# A helical minibinder against a SnoaL-like protein

The starting design was a 77-residue minibinder that laid its second and third helices against a SnoaL-like domain-containing protein from Pseudomonadota. All structures and binding outcomes described here were computed, and none was measured.

Target sequence: MEHSEIWEQYVQSWKAETAEEKRALFKQCMTEDTVYTDPLTQTKGWDALIQYMLEFHQQIDGGHFVTTYFLSHHNKSMAKWNMCNRNGDVLGEGVSFGEYDHNGKLKAETGFFELPDQEG

Starting design: DLEEALQEAMERAAEDLDEESLEEFRESLQKLSKAVYKEGDEEEKKEVYQLIFYAFQMFVILKKKLERRERRRRRRR

A model of the two together, with the target as the first chain:
Amino acid sequence: MEHSEIWEQYVQSWKAETAEEKRALFKQCMTEDTVYTDPLTQTKGWDALIQYMLEFHQQIDGGHFVTTYFLSHHNKSMAKWNMCNRNGDVLGEGVSFGEYDHNGKLKAETGFFELPDQEG
Amino acid sequence: DLEEALQEAMERAAEDLDEESLEEFRESLQKLSKAVYKEGDEEEKKEVYQLIFYAFQMFVILKKKLERRERRRRRRR
Repeated sequence: MEHSEIWEQYVQSWKAETAEEKRALFKQCMTEDTVYTDPLTQTKGWDALIQYMLEFHQQIDGGHFVTTYFLSHHNKSMAKWNMCNRNGDVLGEGVSFGEYDHNGKLKAETGFFELPDQEG
Repeated sequence: DLEEALQEAMERAAEDLDEESLEEFRESLQKLSKAVYKEGDEEEKKEVYQLIFYAFQMFVILKKKLERRERRRRRRR
């Protein structure tokens, strides 16, 4: 399976509403000890990541991500994305990097986006 | 209205952080997030989207801060 296809399964796991649906996608796309990192948090393993994803949904109704650009080489990938609400309105954007194991599954996911500072 | 409520709840959670103020913040953010689908001009909508993204980030920051305080209390005893 191509890295882009694995990345999209991971992206779909953010959109999936239940822990069970997210876990089913994780079985296809990431290692059990995967490490997720962004400017706000770092998690290890499926349970912690699912908890963070569920919190995201509690705050952003129908929240999900749309990949707008993707490149990969060797065991690494880069994706640009938009964060969207249920209606598809773009709430924000960022960049994420993936690292893949020898079976092509994600073992690390690292997101970058600007942190809050003084707003107007 | 909903924007003002969110900003007030966020400020209260930042100033007087506990489970209650954080939950009020969470609820206010969820309400605005659901209401953003309503009619409005494009410029007003963009400002609301930016506020929602900012507030989500602040919520995660404050939640982590509260969790760290709880862990420190347990370690002291």

Binder helix 2 ran from the target's helical Q58 and Q59 toward the loops carrying D61 and N87. Helix 3 supplied most of the nonpolar contacts, setting F53 against target M83, G92 and F113, and V60 and I61 against target L40. Farther along, binder K63 formed a salt bridge with target E55.

Each variant was built on the best design so far, called the incumbent, and compared with it.

## The aromatic side chains of helices 2 and 3

The F59Q variant was predicted to bind far worse than the incumbent. Binder F59, in helix 3, had rested against target E55 and Q59, and with glutamine there the binder could not be placed reliably. The ring probably covered the methylene groups of those polar side chains, a job that an amide does poorly.

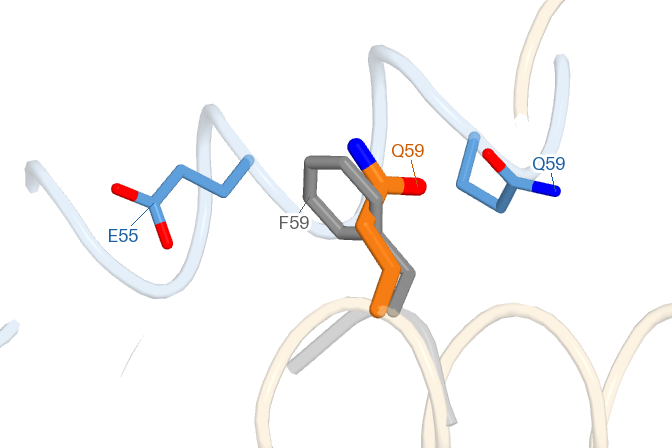
F59Q beside target E55 and Q59, with the old side chain in gray, the new one in orange and target residues in blue. Only one of the repeated predictions is pictured each time, with dashes for its possible hydrogen bonds; only those that persist from model to model count as bonds in the text.

As for F56G, the binder ended up with weaker predicted binding. Its phenylalanine had packed against the target's own F56 and Q59, whereas glycine only grazed Q59, and binder R26 lost contact with that residue too. Glycine leaves a gap and makes a helix more flexible, and either effect could have contributed.

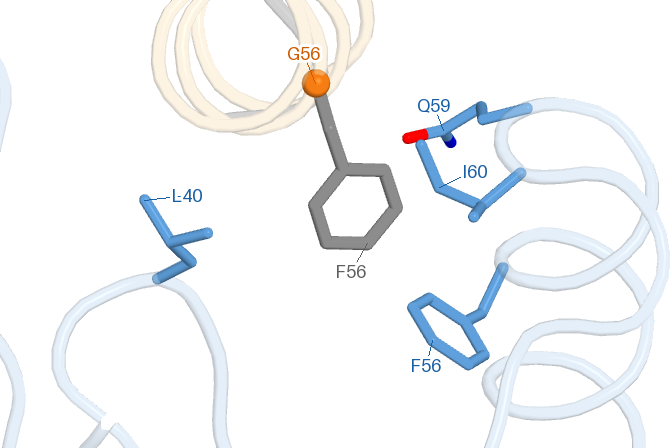
F56G among target L40, F56, Q59 and I60.

Introduced into helix 2, Y37E left the computed affinity about the same and was not kept. Tyrosine had hydrogen-bonded to target D61 and R86 while lying against N85, R86 and N87. Glutamate instead formed a salt bridge with R86 and, through its backbone, a hydrogen bond to N87. Binder I52 gained target I60, but binder S33 and K34 let go of D61, so gains and losses may have cancelled.

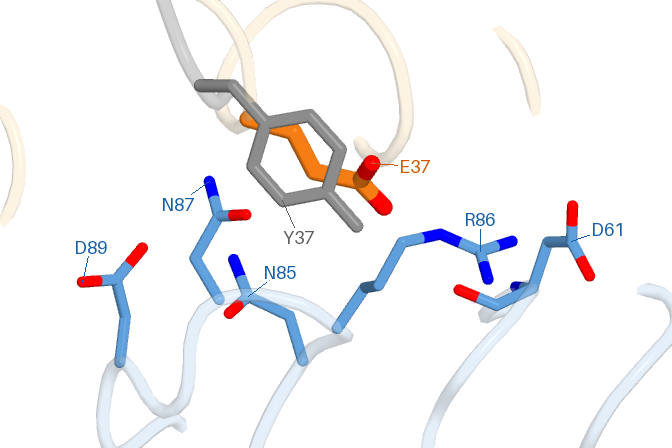
Y37E with target D61, N85, R86, N87 and D89.

With Y49W+I52N in place, the target was predicted to be engaged far less well. Binder Y49 had hydrogen-bonded to target D89 and leaned on D89 and L91, while I52 only brushed target I60 and L91. No dependable pose emerged. Extra bulk at 49 or a polar group at 52 might have been responsible, but neither replacement was tried alone.

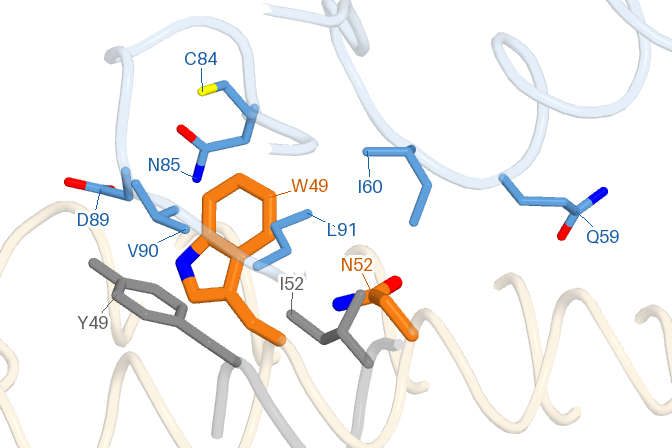
Y49W+I52N laid onto the incumbent's pose, near target I60, N85, D89 and L91.

## Helix 3 along target L40 and E55

Predicted affinity fell after K64F. The binder's lysine had donated a hydrogen bond to target T41, which phenylalanine cannot do, and the ring found no lasting partner. Binder Q57 gained a hydrogen bond to the backbone of target E114, apparently too little to compensate.

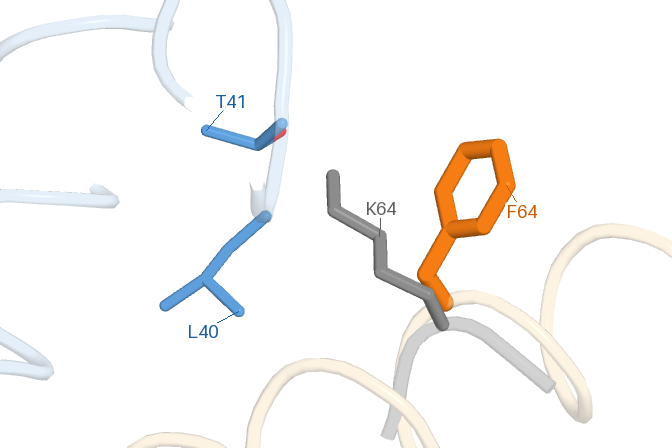
K64F beside target L40 and T41.

The F59T variant was judged a weaker binder in the prediction. Threonine kept the contact with target Q59 but not with E55, and binder L29, Q30 and S33 lost their contacts with target Q59, Q58 and D61, respectively. The bond from binder Q57 to target E114 appeared again. Together with F59Q, this suggested that a large nonpolar side chain here helped to seat both helices.

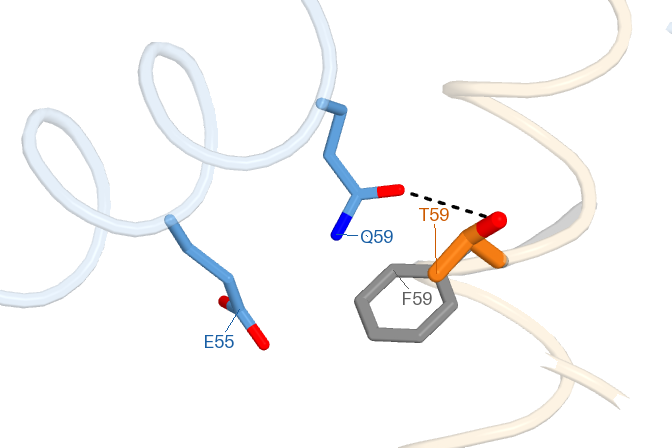
F59T beside target E55 and Q59.

As for V60L, the binder was expected to bind about as well as before, and valine stayed. Both side chains touched target L40 and Y52, and binder Q57 again reached the backbone of target E114. The patch seemed to accept an extra carbon without rewarding it.

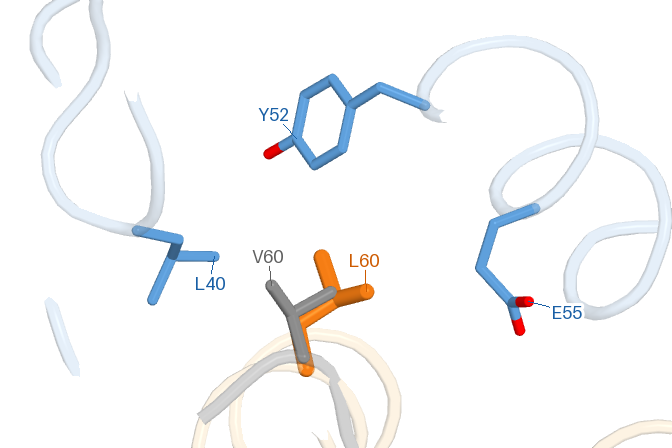
V60L with target L40, Y52 and E55.

Introduced into helix 3, F56P severely compromised the modelled affinity. The ring that had met target F56 and Q59 was gone, and no convincing pose remained. Proline also lacks the backbone NH that a helix uses for hydrogen bonding, so distortion here may explain why it fared worse than glycine.

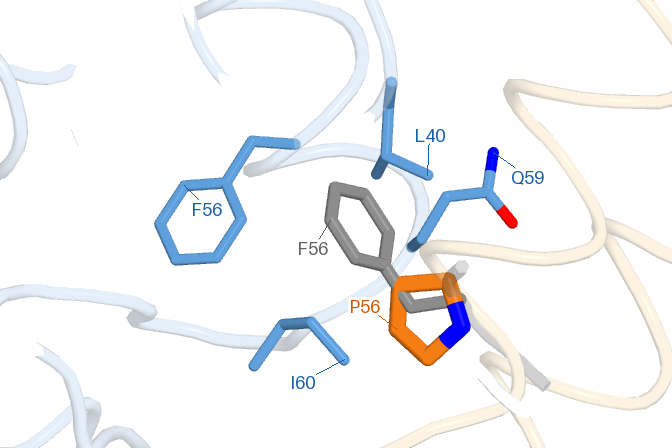
F56P laid onto the incumbent's pose, among target L40, F56, Q59 and I60.

With Q57P in place, the target was predicted to be engaged better, and this variant became the incumbent. Glutamine had touched target L40, F113, L115 and P116. Proline retained only L40 and P116, and binder F53 lost target F113, so the contacts alone did not explain the gain. A compact side chain may have suited this nonpolar patch better than an amide did. The contrast with F56P showed how much proline's effect depended on position.

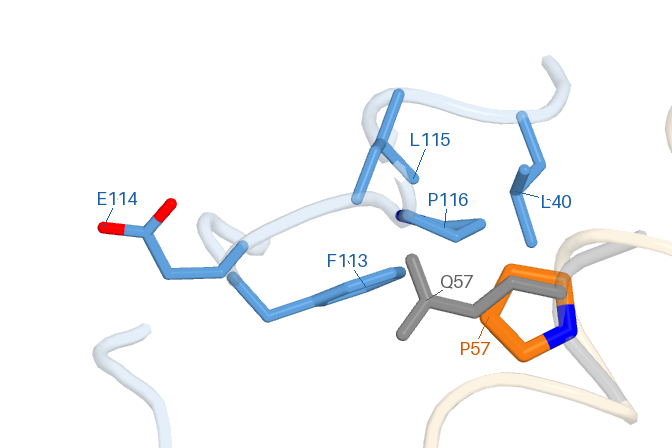
Q57P with target L40, F113, E114, L115 and P116.

## The D61 loop and the patch around P116

Computed affinity dropped sharply after K34W. The binder's lysine had lain against target D61, and the tryptophan variant had no trustworthy pose. A flexible, positive side chain plausibly suited that acidic loop position better than a rigid indole.

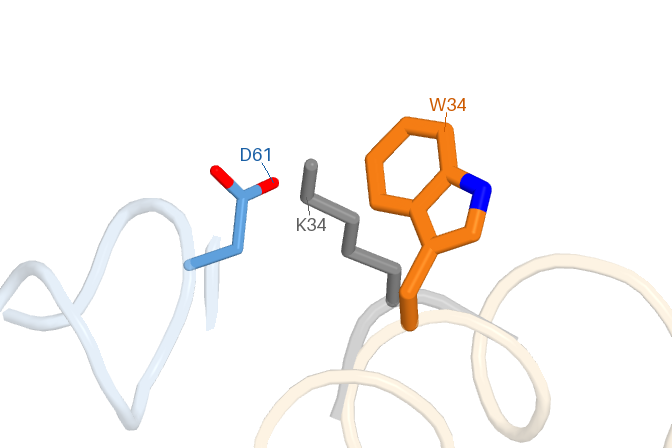
K34W beside target D61.

The Y37E+P57W variant was predicted to bind far worse than the incumbent. Glutamate again traded target D61 for a salt bridge with R86, and binder S33 and K34 lost D61 too. Tryptophan added target M83 and F113 to proline's contacts, while binder K64 came away from target T41. Because Y37E alone had been neutral in the starting design, suspicion fell on the tryptophan, although the pair may have acted together.

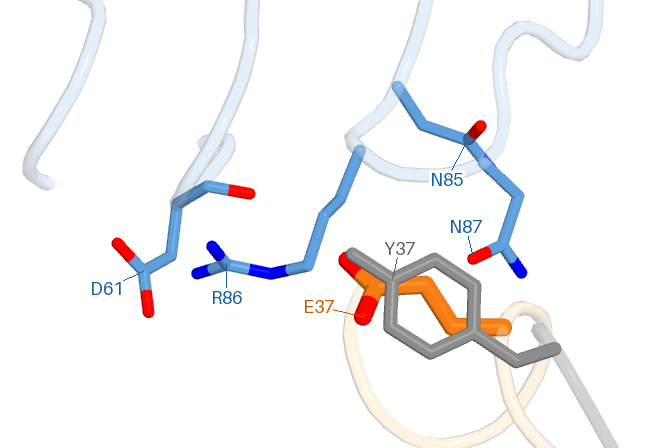
Y37E, from Y37E+P57W, with target D61, N85, R86 and N87.

As for S33V, the binder ended up binding worse in the model. Serine had touched target I60 and hydrogen-bonded to the backbone of D61. Valine preserved only the I60 contact, and binder K34 also lost D61. The small hydroxyl probably helped to fasten helix 2 to this loop.

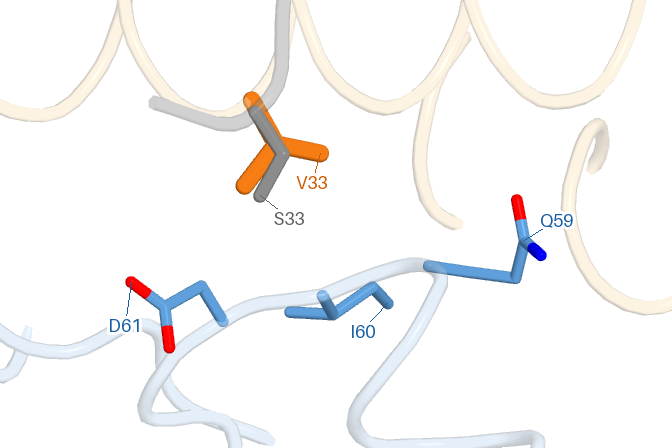
S33V with target Q59, I60 and D61.

Introduced into the binder, P57Y greatly weakened the predicted affinity. Proline had fitted against target L40 and P116, but with tyrosine the complex could not be modelled with confidence. Crowding was a plausible cause, as with tryptophan.

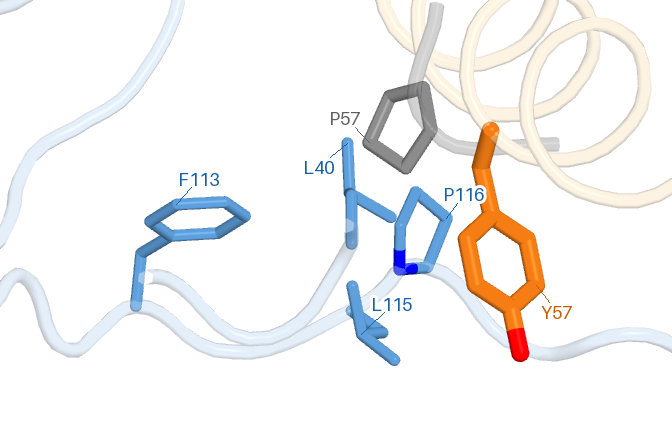
P57Y with target L40, F113, L115 and P116.

With P57F in place, modelled engagement of the target was far poorer. Phenylalanine reached target M83 and F113 as well as L40 and P116, while binder Y37 lost its packing against target R86. Since this ring has no hydroxyl, bulk was the likelier problem shared by the aromatic replacements. Touching more residues did not imply a better fit.

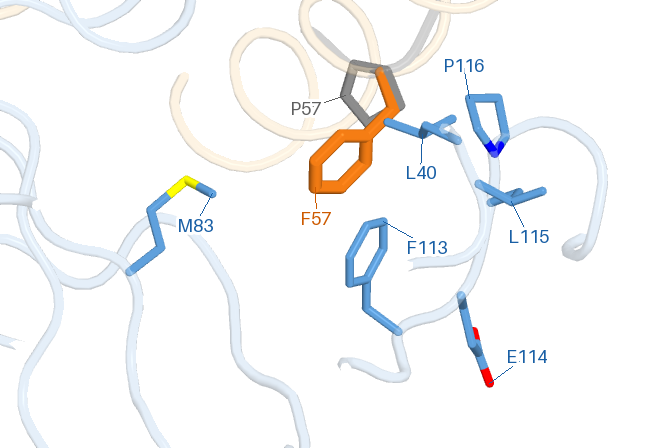
P57F among target L40, M83, F113 and P116.

## Polar contacts around N87, Q59 and E55

Predicted affinity improved after Y37H+Y49S, and both replacements joined Q57P in the incumbent. H37 hydrogen-bonded to target N87, giving up tyrosine's bonds to D61 and its broader packing. S49 exchanged target D89 for a hydrogen bond to the backbone of V90 and stayed against L91. Elsewhere, binder R26 shifted from target Q59 to Q58, the backbone of S33 bonded to target N85, and K64 lost target T41. Smaller side chains may have let the helices settle differently, but neither replacement could be credited alone.

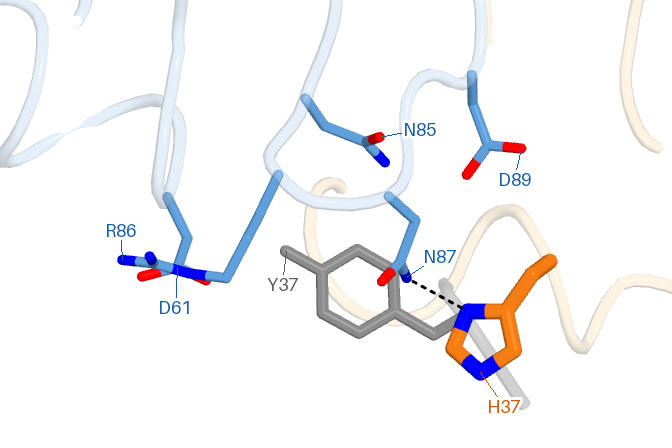
Y37H, from Y37H+Y49S, with target D61, N85, R86, N87 and D89.

The Q30Y variant was computed to bind better and was carried forward. Glutamine had hydrogen-bonded to the backbone of target Q58. Tyrosine gave that up, kept the bond between its own backbone and that of target Q59, lay along Q59, I60 and D61, and hydrogen-bonded to D61. A ring tipped with a hydroxyl probably suited a stretch offering both nonpolar surface and a carboxylate.

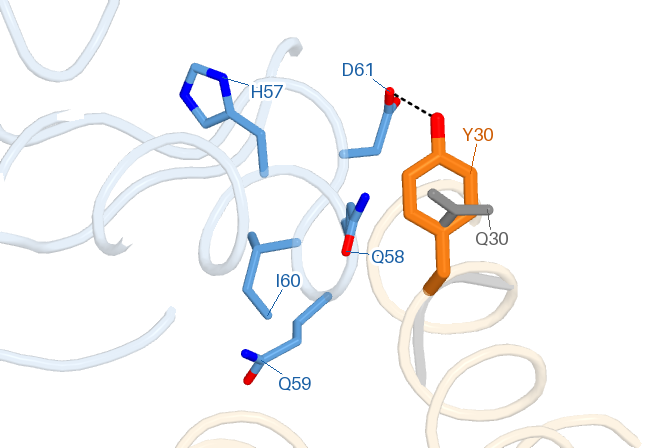
Q30Y along target H57, Q58, Q59, I60 and D61.

As for K63N, predicted binding stayed about the same, and lysine was retained. The salt bridge to target E55 disappeared, and the shorter, neutral asparagine made no consistent contact. The bridge may have contributed little, as is common when water competes for both charges.

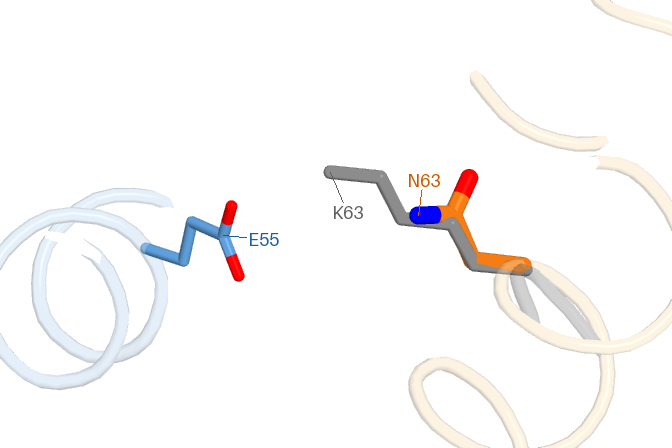
K63N beside target E55.

## The interface as a whole

The best design carried Q30Y+Y37H+Y49S+Q57P. It was predicted to bind far better than the starting design, with a confidently modelled interface.

Final design: DLEEALQEAMERAAEDLDEESLEEFRESLYKLSKAVHKEGDEEEKKEVSQLIFYAFPMFVILKKKLERRERRRRRRR

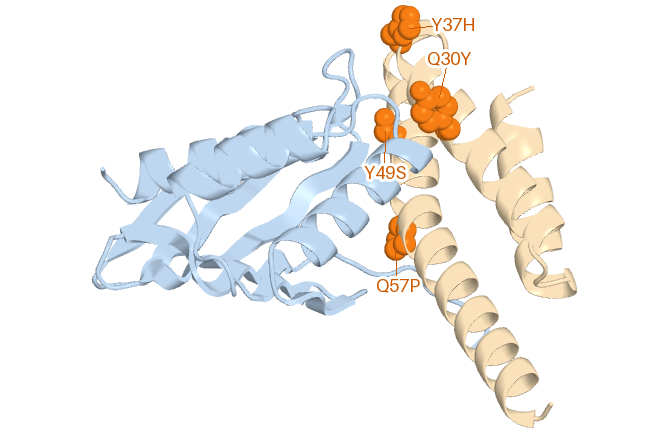
The final complex, with the target in pale blue, the binder in pale orange and side chains that differ from the start as orange spheres.

On binder helix 3, the predictions favored a nonpolar face against target L40, M83, F113 and P116. In the final model it included F53, F56, P57, V60 and I61, although F53 and I61 were never varied. Phenylalanine was preferred at 56 and also at 59, beside target Q59. Position 57 did best with compact proline, while 60 accepted valine or leucine.

Around that face, the predictions favored well-placed hydrogen bonds: tyrosine at binder position 30 and serine at 33 for the target's D61 loop, and histidine at 37 together with serine at 49 for target N87 and V90. Lysine was preferred to the aromatic residues tried at 34 and 64, whereas the salt bridge from 63 appeared dispensable.

The predictions argued against large rings at binder positions 34 and 57, removal of the rings at 56 and 59, loss of the hydroxyl at 33, and the pairing of tryptophan at 49 with asparagine at 52.